Engineer: The target is a CcdB family protein from Alteromonadaceae: MNFTQFSLCEAYEQRLVILTNTLFNDVESILVAPIQIQAERILIKGLQIPLIINDTNCYVDLLDIATISKKNIKPVACSDLSEYRTAIKAGLDLLIDGF

The starting minibinder, our first baseline, is: NPNVRDLSEGNLLAKAIFRDGDEQWDVKVIRDGDDVYLQIVYRLEGEEPEEPQNRKRSLARARELADILSSYFLSQGYELIEAQ

The two are predicted to dock like this:
């Protein structure tokens, strides 16, 4: 099954953004982060990345990154989140390299 | 059983409190039974805390994330005002 980096998908009744580089399509386990509805939550800037999906304020929660089997993902239509790539990559760099 | 996560009876293993002006972030590692949680709480001075963010982790990972968050808040200009 093929996946696209920085696209919206669904697994385990949870919306996720795919973080694994699409060039690694032959791997079975992929890195993802959950997308939550923000509501009135105050976000940890830089680690919880705000985004808008279908006019709803959401966020990518990089504190909950996980690996899943790509067999369990379902693509979602209109699913391109690549405009948030820079903010998401900055948060990943903080988690990997520190500040 | 979808539980609201009430950690008030849990054992506090680590705590770091960060403040910048009126804003405060509480970062706690809490054991509740066999489980360990990283708890993050935001508050403004004089107001009730926001709903906690609780994340179940291994002890080692919870401590690691707490250290990462501590370094992050210090880098953003928050002052560590309390630690355990």
């Amino acid at each position: 099954m093929n996946f696209t980096q920085f696209s919206l998908c669904e697994a385990y009744e949870q919306r996720l953004v795919i973080l694994t580089n699409t060039l690694f399509n032959d791997v079975e386990s992929i890195l993802v982060a959950p997308i939550q509805i923000q509501a009135e939550r105050i976000l940890i800037k830089g680690l919880q990345i705000p985004l808008i999906i279908n006019d709803t304020n959401c966020y990518v929660d990089l504190l909950d990154i996980a690996t899943i089997s790509k067999k369990n993902i379902k693509p979602v239509a209109c699913s391109d989140l690549s405009e948030y790539r820079t903010a998401i990559k900055a948060g990943l760099d903080l988690l990997i390299d520190g500040f | 059983n979808p539980n609201v996560r009430d950690l008030s009876e849990g054992n506090l293993l680590a705590k770091a409190i960060f403040r910048d002006g009126d804003e405060q972030w509480d970062v706690k590692v809490i054991r509740d039974g066999d489980d360990v949680y990283l708890q993050i709480v935001y508050r403004l001075e004089g107001e009730e805390p926001e709903e906690p963010q609780n994340r179940k982790r291994s002890l080692a990972r919870a401590r690691e994330l707490a250290d990462i968050l501590s370094s992050y808040f210090l880098s953003q200009g928050y002052e560590l005002i309390e630690a355990q």

What does the site look like?

Analyst: The target offers a hydrophobic loop stretch, I42, L43 and I44, with L47, L63, L94 and F99 adding more nonpolar surface. Beside L63 lie the acidic D61 and D64. The binder meets all this with its sheet and helix. Every structure and binding change here is a computed prediction, not an observation.

Engineer: The first variant has Y42F and L69F. Binder strand residue Y42 rests on target I42, and helix residue L69 on target I44 and L63. Is predicted binding lower or higher?

Analyst: Much lower, and the model cannot place the binder reliably. A phenyl ring may crowd the space L69 fills, but this pair cannot separate the two replacements.

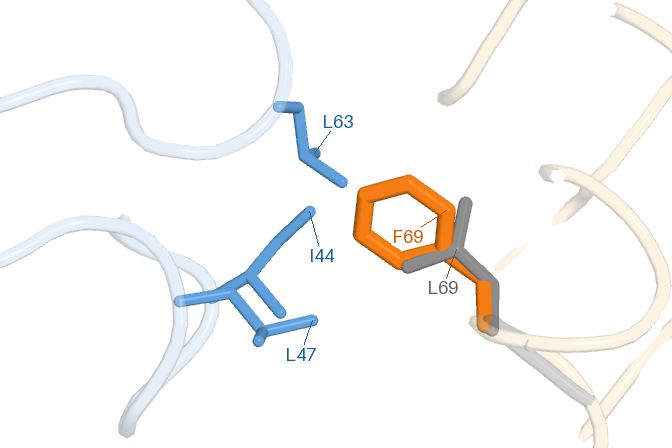
L69F laid onto the earlier pose near target I44, L47 and L63, with the old side chain gray, the new one orange and target residues blue. The close-ups each come from a single predicted structure, whose polar contacts are dashed; the description keeps to bonds found in a majority of the models.

Engineer: Next, I40S and Q53W, both in the binder's sheet. I40 contacts target I44, while Q53 lies against target R41 and hydrogen-bonds to Q48. Keep or toss?

Analyst: Toss; predicted binding worsens sharply, leaving no dependable pose. Serine gives up hydrophobic bulk, and tryptophan puts a large ring in a polar spot. Either could be responsible.

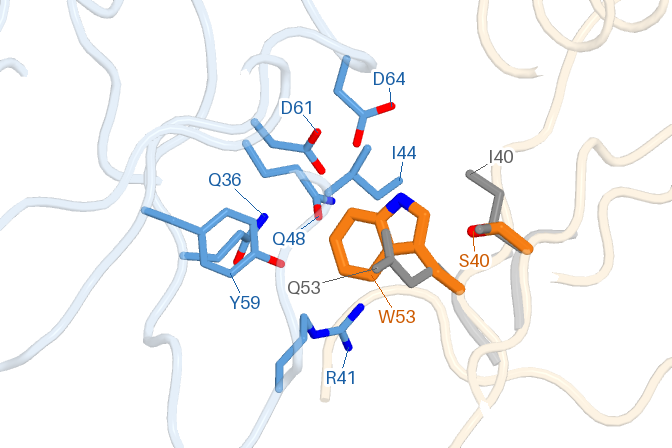
Q53W and I40S laid onto the earlier pose, near target R41, I44 and Q48.

Engineer: Binder loop residue E50 grazes target E40. Strand residue R55 forms salt bridges with target D61 and D64 and leans on L63. Do E50Q and R55A gain affinity?

Analyst: No, predicted affinity is essentially unchanged, so the baseline stays. Q50 settles against target I42, while A55 has no lasting contact. Either the salt bridges matter little or Q50 offsets their loss.

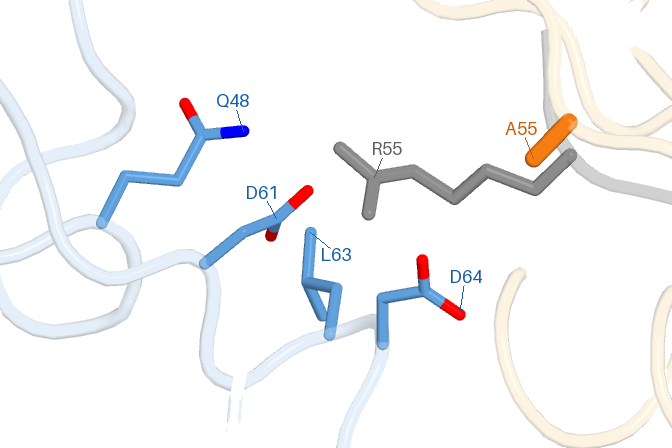
R55A near target D61, L63 and D64.

Engineer: Take Y42F alone, at the binder's contact with target I42. Is modelled binding lower or higher?

Analyst: Neither. The ring still covers I42, so the hydroxyl seems dispensable, although binder Y72 loses touch with target K45 and L94. We retain tyrosine. This points to L69F, alone or in combination, as the first variant's problem.

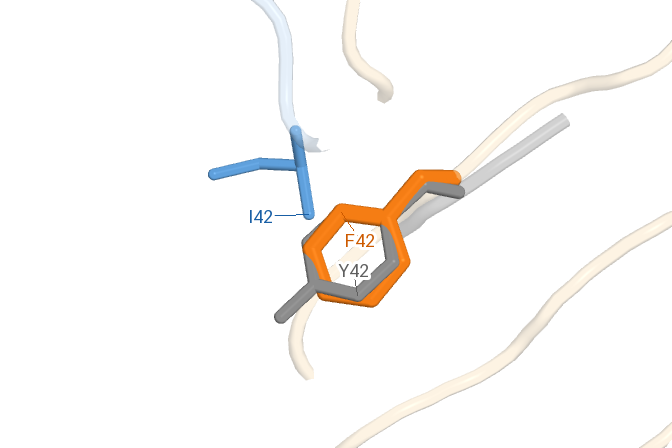
Y42F beside target I42.

Engineer: E9N changes a binder loop residue with no stable target contact. Keep or toss?

Analyst: Either; predicted binding is about the same. Asparagine also stays clear of the target, which probably explains it. E9 remains.

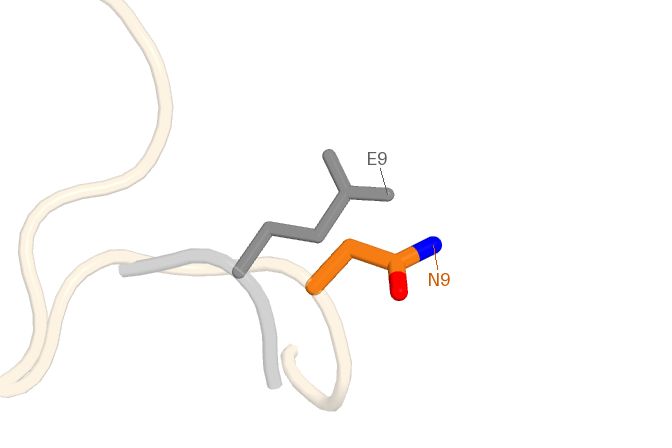
E9N, with no target residue close enough to draw.

Engineer: Now Y42L and S75I. Binder Y42 sits on target I42, and helix residue S75 only brushes target F99. Is this a gain of affinity?

Analyst: No, predicted affinity falls steeply, and no convincing pose emerges. Position 42 may need a flat ring, or branched isoleucine may fit badly at 75.

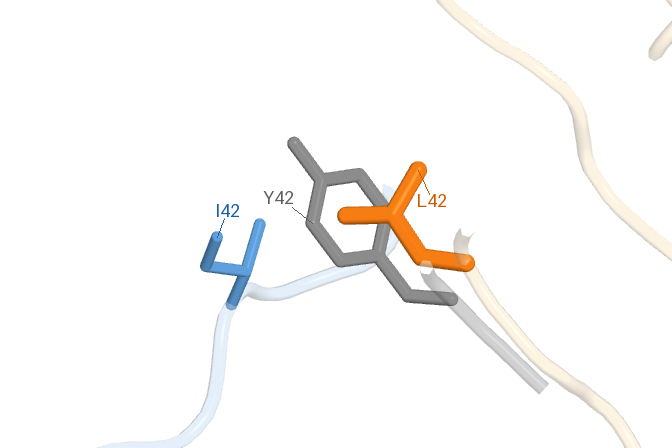
Y42L beside target I42.

Engineer: In the binder's helix, S71 touches target F99 and F73 touches target I44. Is binding expected to be lower or higher after S71N and F73V?

Analyst: Far lower, with the binder's placement uncertain. Valine could leave a gap at I44, and neither new residue favors a helix. The cause remains unresolved.

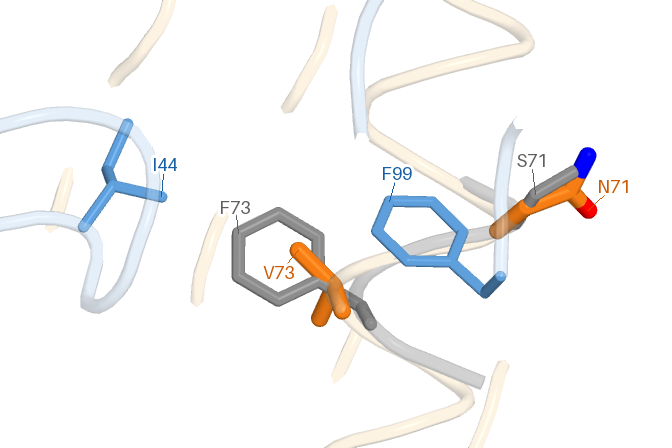
S71N and F73V with target I44 and F99.

Engineer: This variant pairs E50Q with R57E. Binder E50 skims target E40, while loop residue R57 hydrogen-bonds to the backbone of target L63 and pairs with D64. Keep or toss?

Analyst: Keep; predicted binding improves, and both enter the baseline. Q50 lies against target I42. E57 makes no persistent contact, and binder R55 loses its bridge to target D64. Removing a negative charge near target E40 may help, but neither replacement is isolated, and the lost bonds hardly explain a gain.

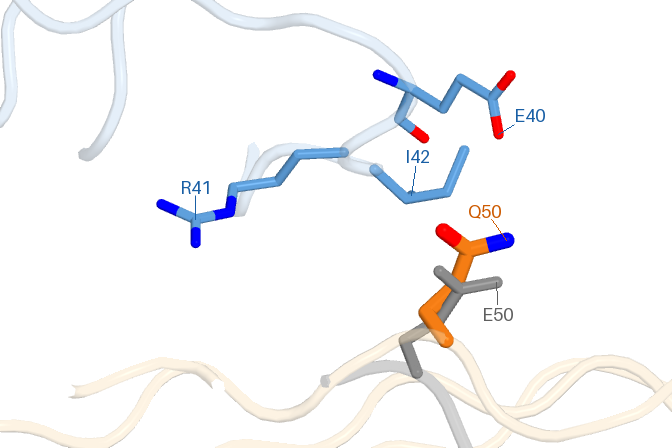
E50Q with target E40, R41 and I42.

Engineer: Binder I40 presses on target I44, and the binder's helix residue R61 just reaches target L63. Do I40V and R61L gain affinity?

Analyst: No, computed affinity holds about level. V40 only grazes I44, L61 makes no steady contact, and binder I68 leaves target F99. Binder Q50 gains hydrogen bonds to the backbone of target E40 and I42, perhaps compensating. The baseline stands.

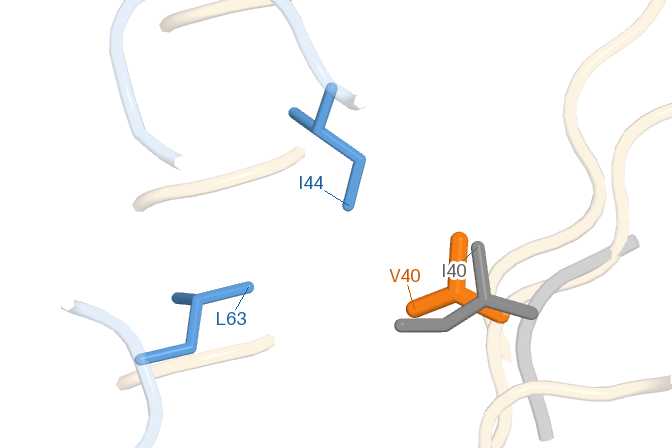
I40V near target I44 and L63.

Engineer: Binder loop residue P52 lightly touches target R41, and R55 pairs with target D61 and rests on L63. Is predicted binding lower or higher after P52K and R55K?

Analyst: Much lower, without a trustworthy pose. Lysine at 52 removes proline's rigidity and adds positive charge near target R41. An earlier variant tolerates alanine at 55, which makes P52K the likelier culprit, though unproven.

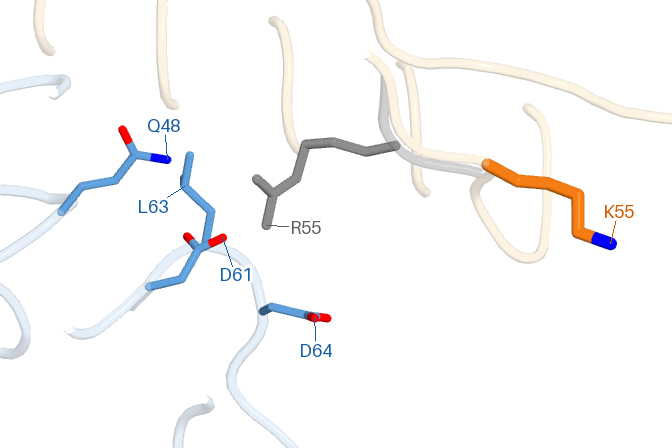
R55K laid onto the earlier pose, near target D61, L63 and D64.

Engineer: What about I40L and Q50R, where the binder meets target I44 and I42, respectively? Keep or toss?

Analyst: Either; the model sees little difference, so we carry neither forward. Both contacts survive, and binder Q53 gains a hydrogen bond to the backbone of target I42. Leucine and arginine's long stem plausibly supply similar packing.

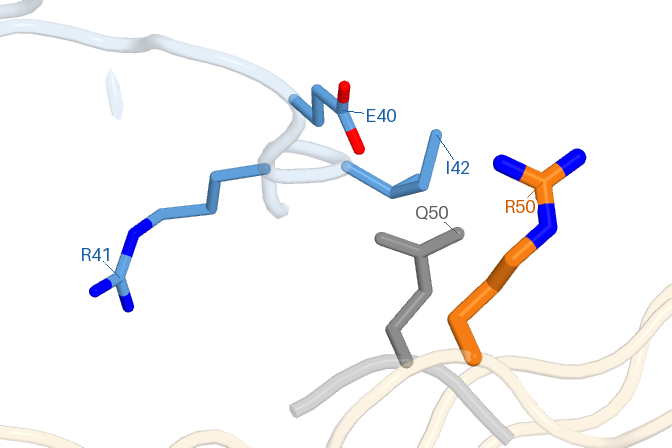
Q50R with target E40, R41 and I42.

Engineer: Binder helix residue Y72 contacts target I44, K45, L47, L94 and F99, and hydrogen-bonds to the K45 backbone. Is Y72L a gain-of-affinity replacement?

Analyst: Yes, predicted affinity improves, and it joins the baseline. L72 contacts just target L47. Binder Q76 now bonds to the K45 backbone, and Q50 to the target I42 backbone. Binder I68 and S71 release target F99, and L69 releases L63. The smaller side chain may let the helix sit more comfortably despite touching less.

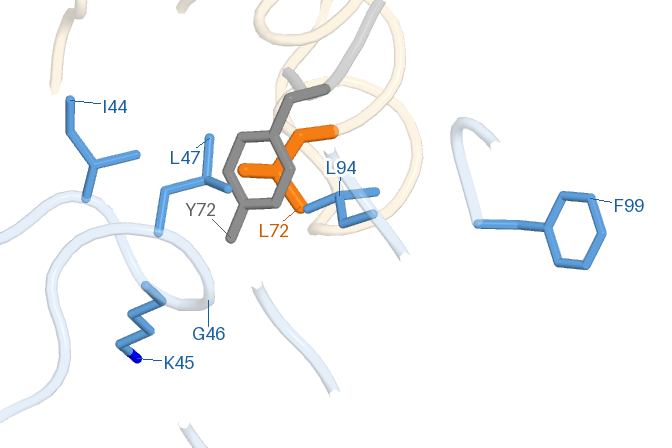
Y72L among target I44, K45, L47, L94 and F99.

Engineer: In the same helix, L65 brushes target L63 and L95, and F73 lies on I44. Is modelled binding lower or higher after L65I and F73W?

Analyst: Neither, so the baseline holds. I65 grazes L63 and W73 grazes I44. Preserving hydrophobic bulk may be enough here.

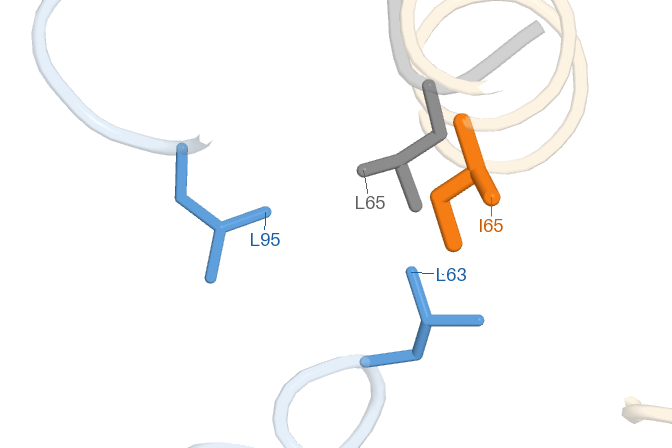
L65I near target L63 and L95.

Engineer: Next are R55E and L72K. Binder R55 engages target D61 and L63, and L72 meets target L47. Keep or toss?

Analyst: Toss; predicted binding worsens greatly. E55 puts negative charge beside target D61 and D64, and K72 brings a charged side chain against nonpolar L94. Both look costly. Binder Q50 and E51 pick up target R41, while Q53 trades R41 for D61, apparently without making up the loss.

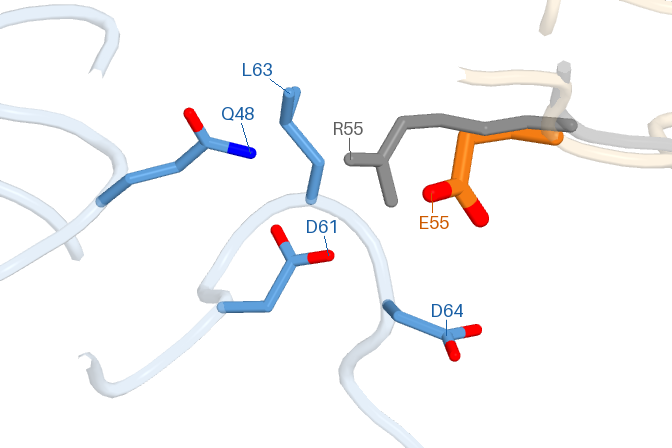
R55E near target D61, L63 and D64.

Engineer: Binder I40 contacts target I44, and helix residue Q76 hydrogen-bonds to the target K45 backbone. Do I40M and Q76E gain affinity?

Analyst: No, they reduce predicted affinity, so both are dropped. M40 reaches target I44 and L63, while E76 rests against K45 without the backbone bond. Glutamate lacks glutamine's side-chain hydrogen-bond donor, a possible cause, though methionine may contribute.

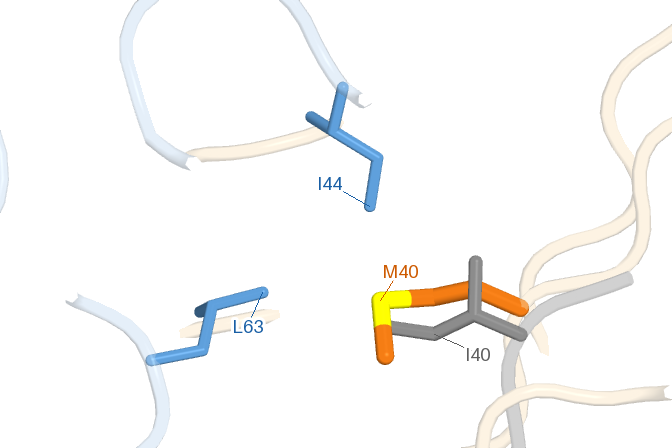
I40M with target I44 and L63.

Engineer: In the binder's loops, N3 has a glancing contact with target R41, and E57 with target L63. Is predicted binding lower or higher after N3E and E57K?

Analyst: Higher, and both are kept. E3 has no stable target contact. K57 bonds to the backbone of target L63 and forms a salt bridge with D64, which binder R55 also regains. Restoring positive charge beside this acidic patch is a plausible reason, though N3E's share is unknown.

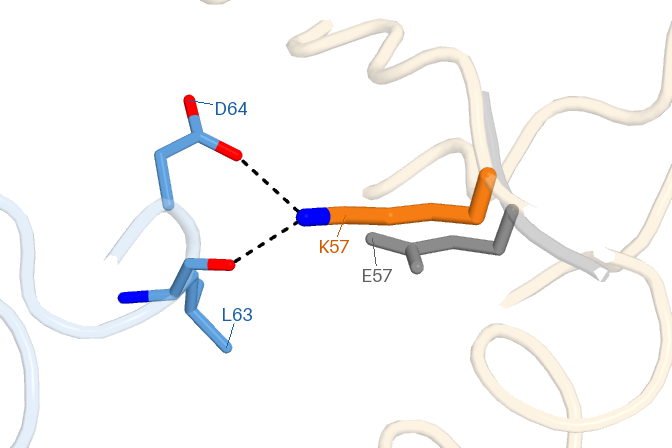
E57K with target L63 and D64.

Engineer: Which design is best overall?

Analyst: That last variant, with a confidently modelled interface and far better predicted binding than the start. Its net replacements are N3E, E50Q, R57K and Y72L: NPEVRDLSEGNLLAKAIFRDGDEQWDVKVIRDGDDVYLQIVYRLEGEEPQEPQNRKKSLARARELADILSSLFLSQGYELIEAQ

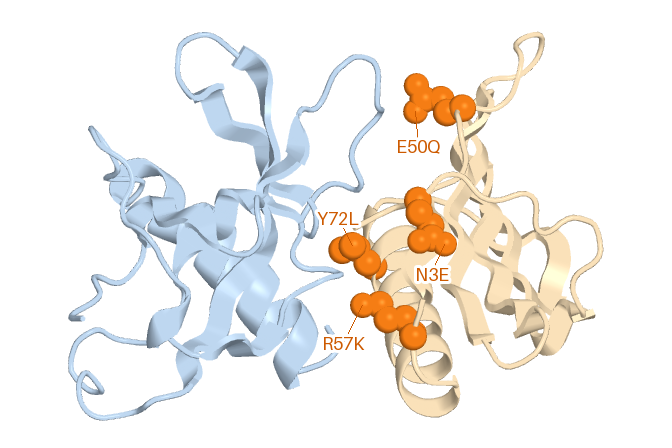
The final complex, with the target pale blue, the binder pale orange and side chains that differ from the start as orange spheres.

Engineer: What does this target want from a binder?

Analyst: The predictions favor hydrophobic cover for target I42 through I44, supplied by binder W25, I40, Y42, L69 and F73. Position 42 accepts tyrosine or phenylalanine. At 72, facing target L47 and L94, leucine beats tyrosine, while binder L65 and I68 cover target L63 and L95.

Around that core, they favor binder glutamines: Q50 and Q76 bonding to the target's loop backbone, and Q53 to target Q48. Positive side chains at 55 and 57 suit the acidic D61 and D64 patch, although some variants manage without one.

The clearest things to avoid are phenylalanine at binder position 69 and the combination of an acid at 55 with lysine at 72. Sharply shrinking 40 or 73, or replacing P52, also looks risky, though those warnings rest on paired replacements.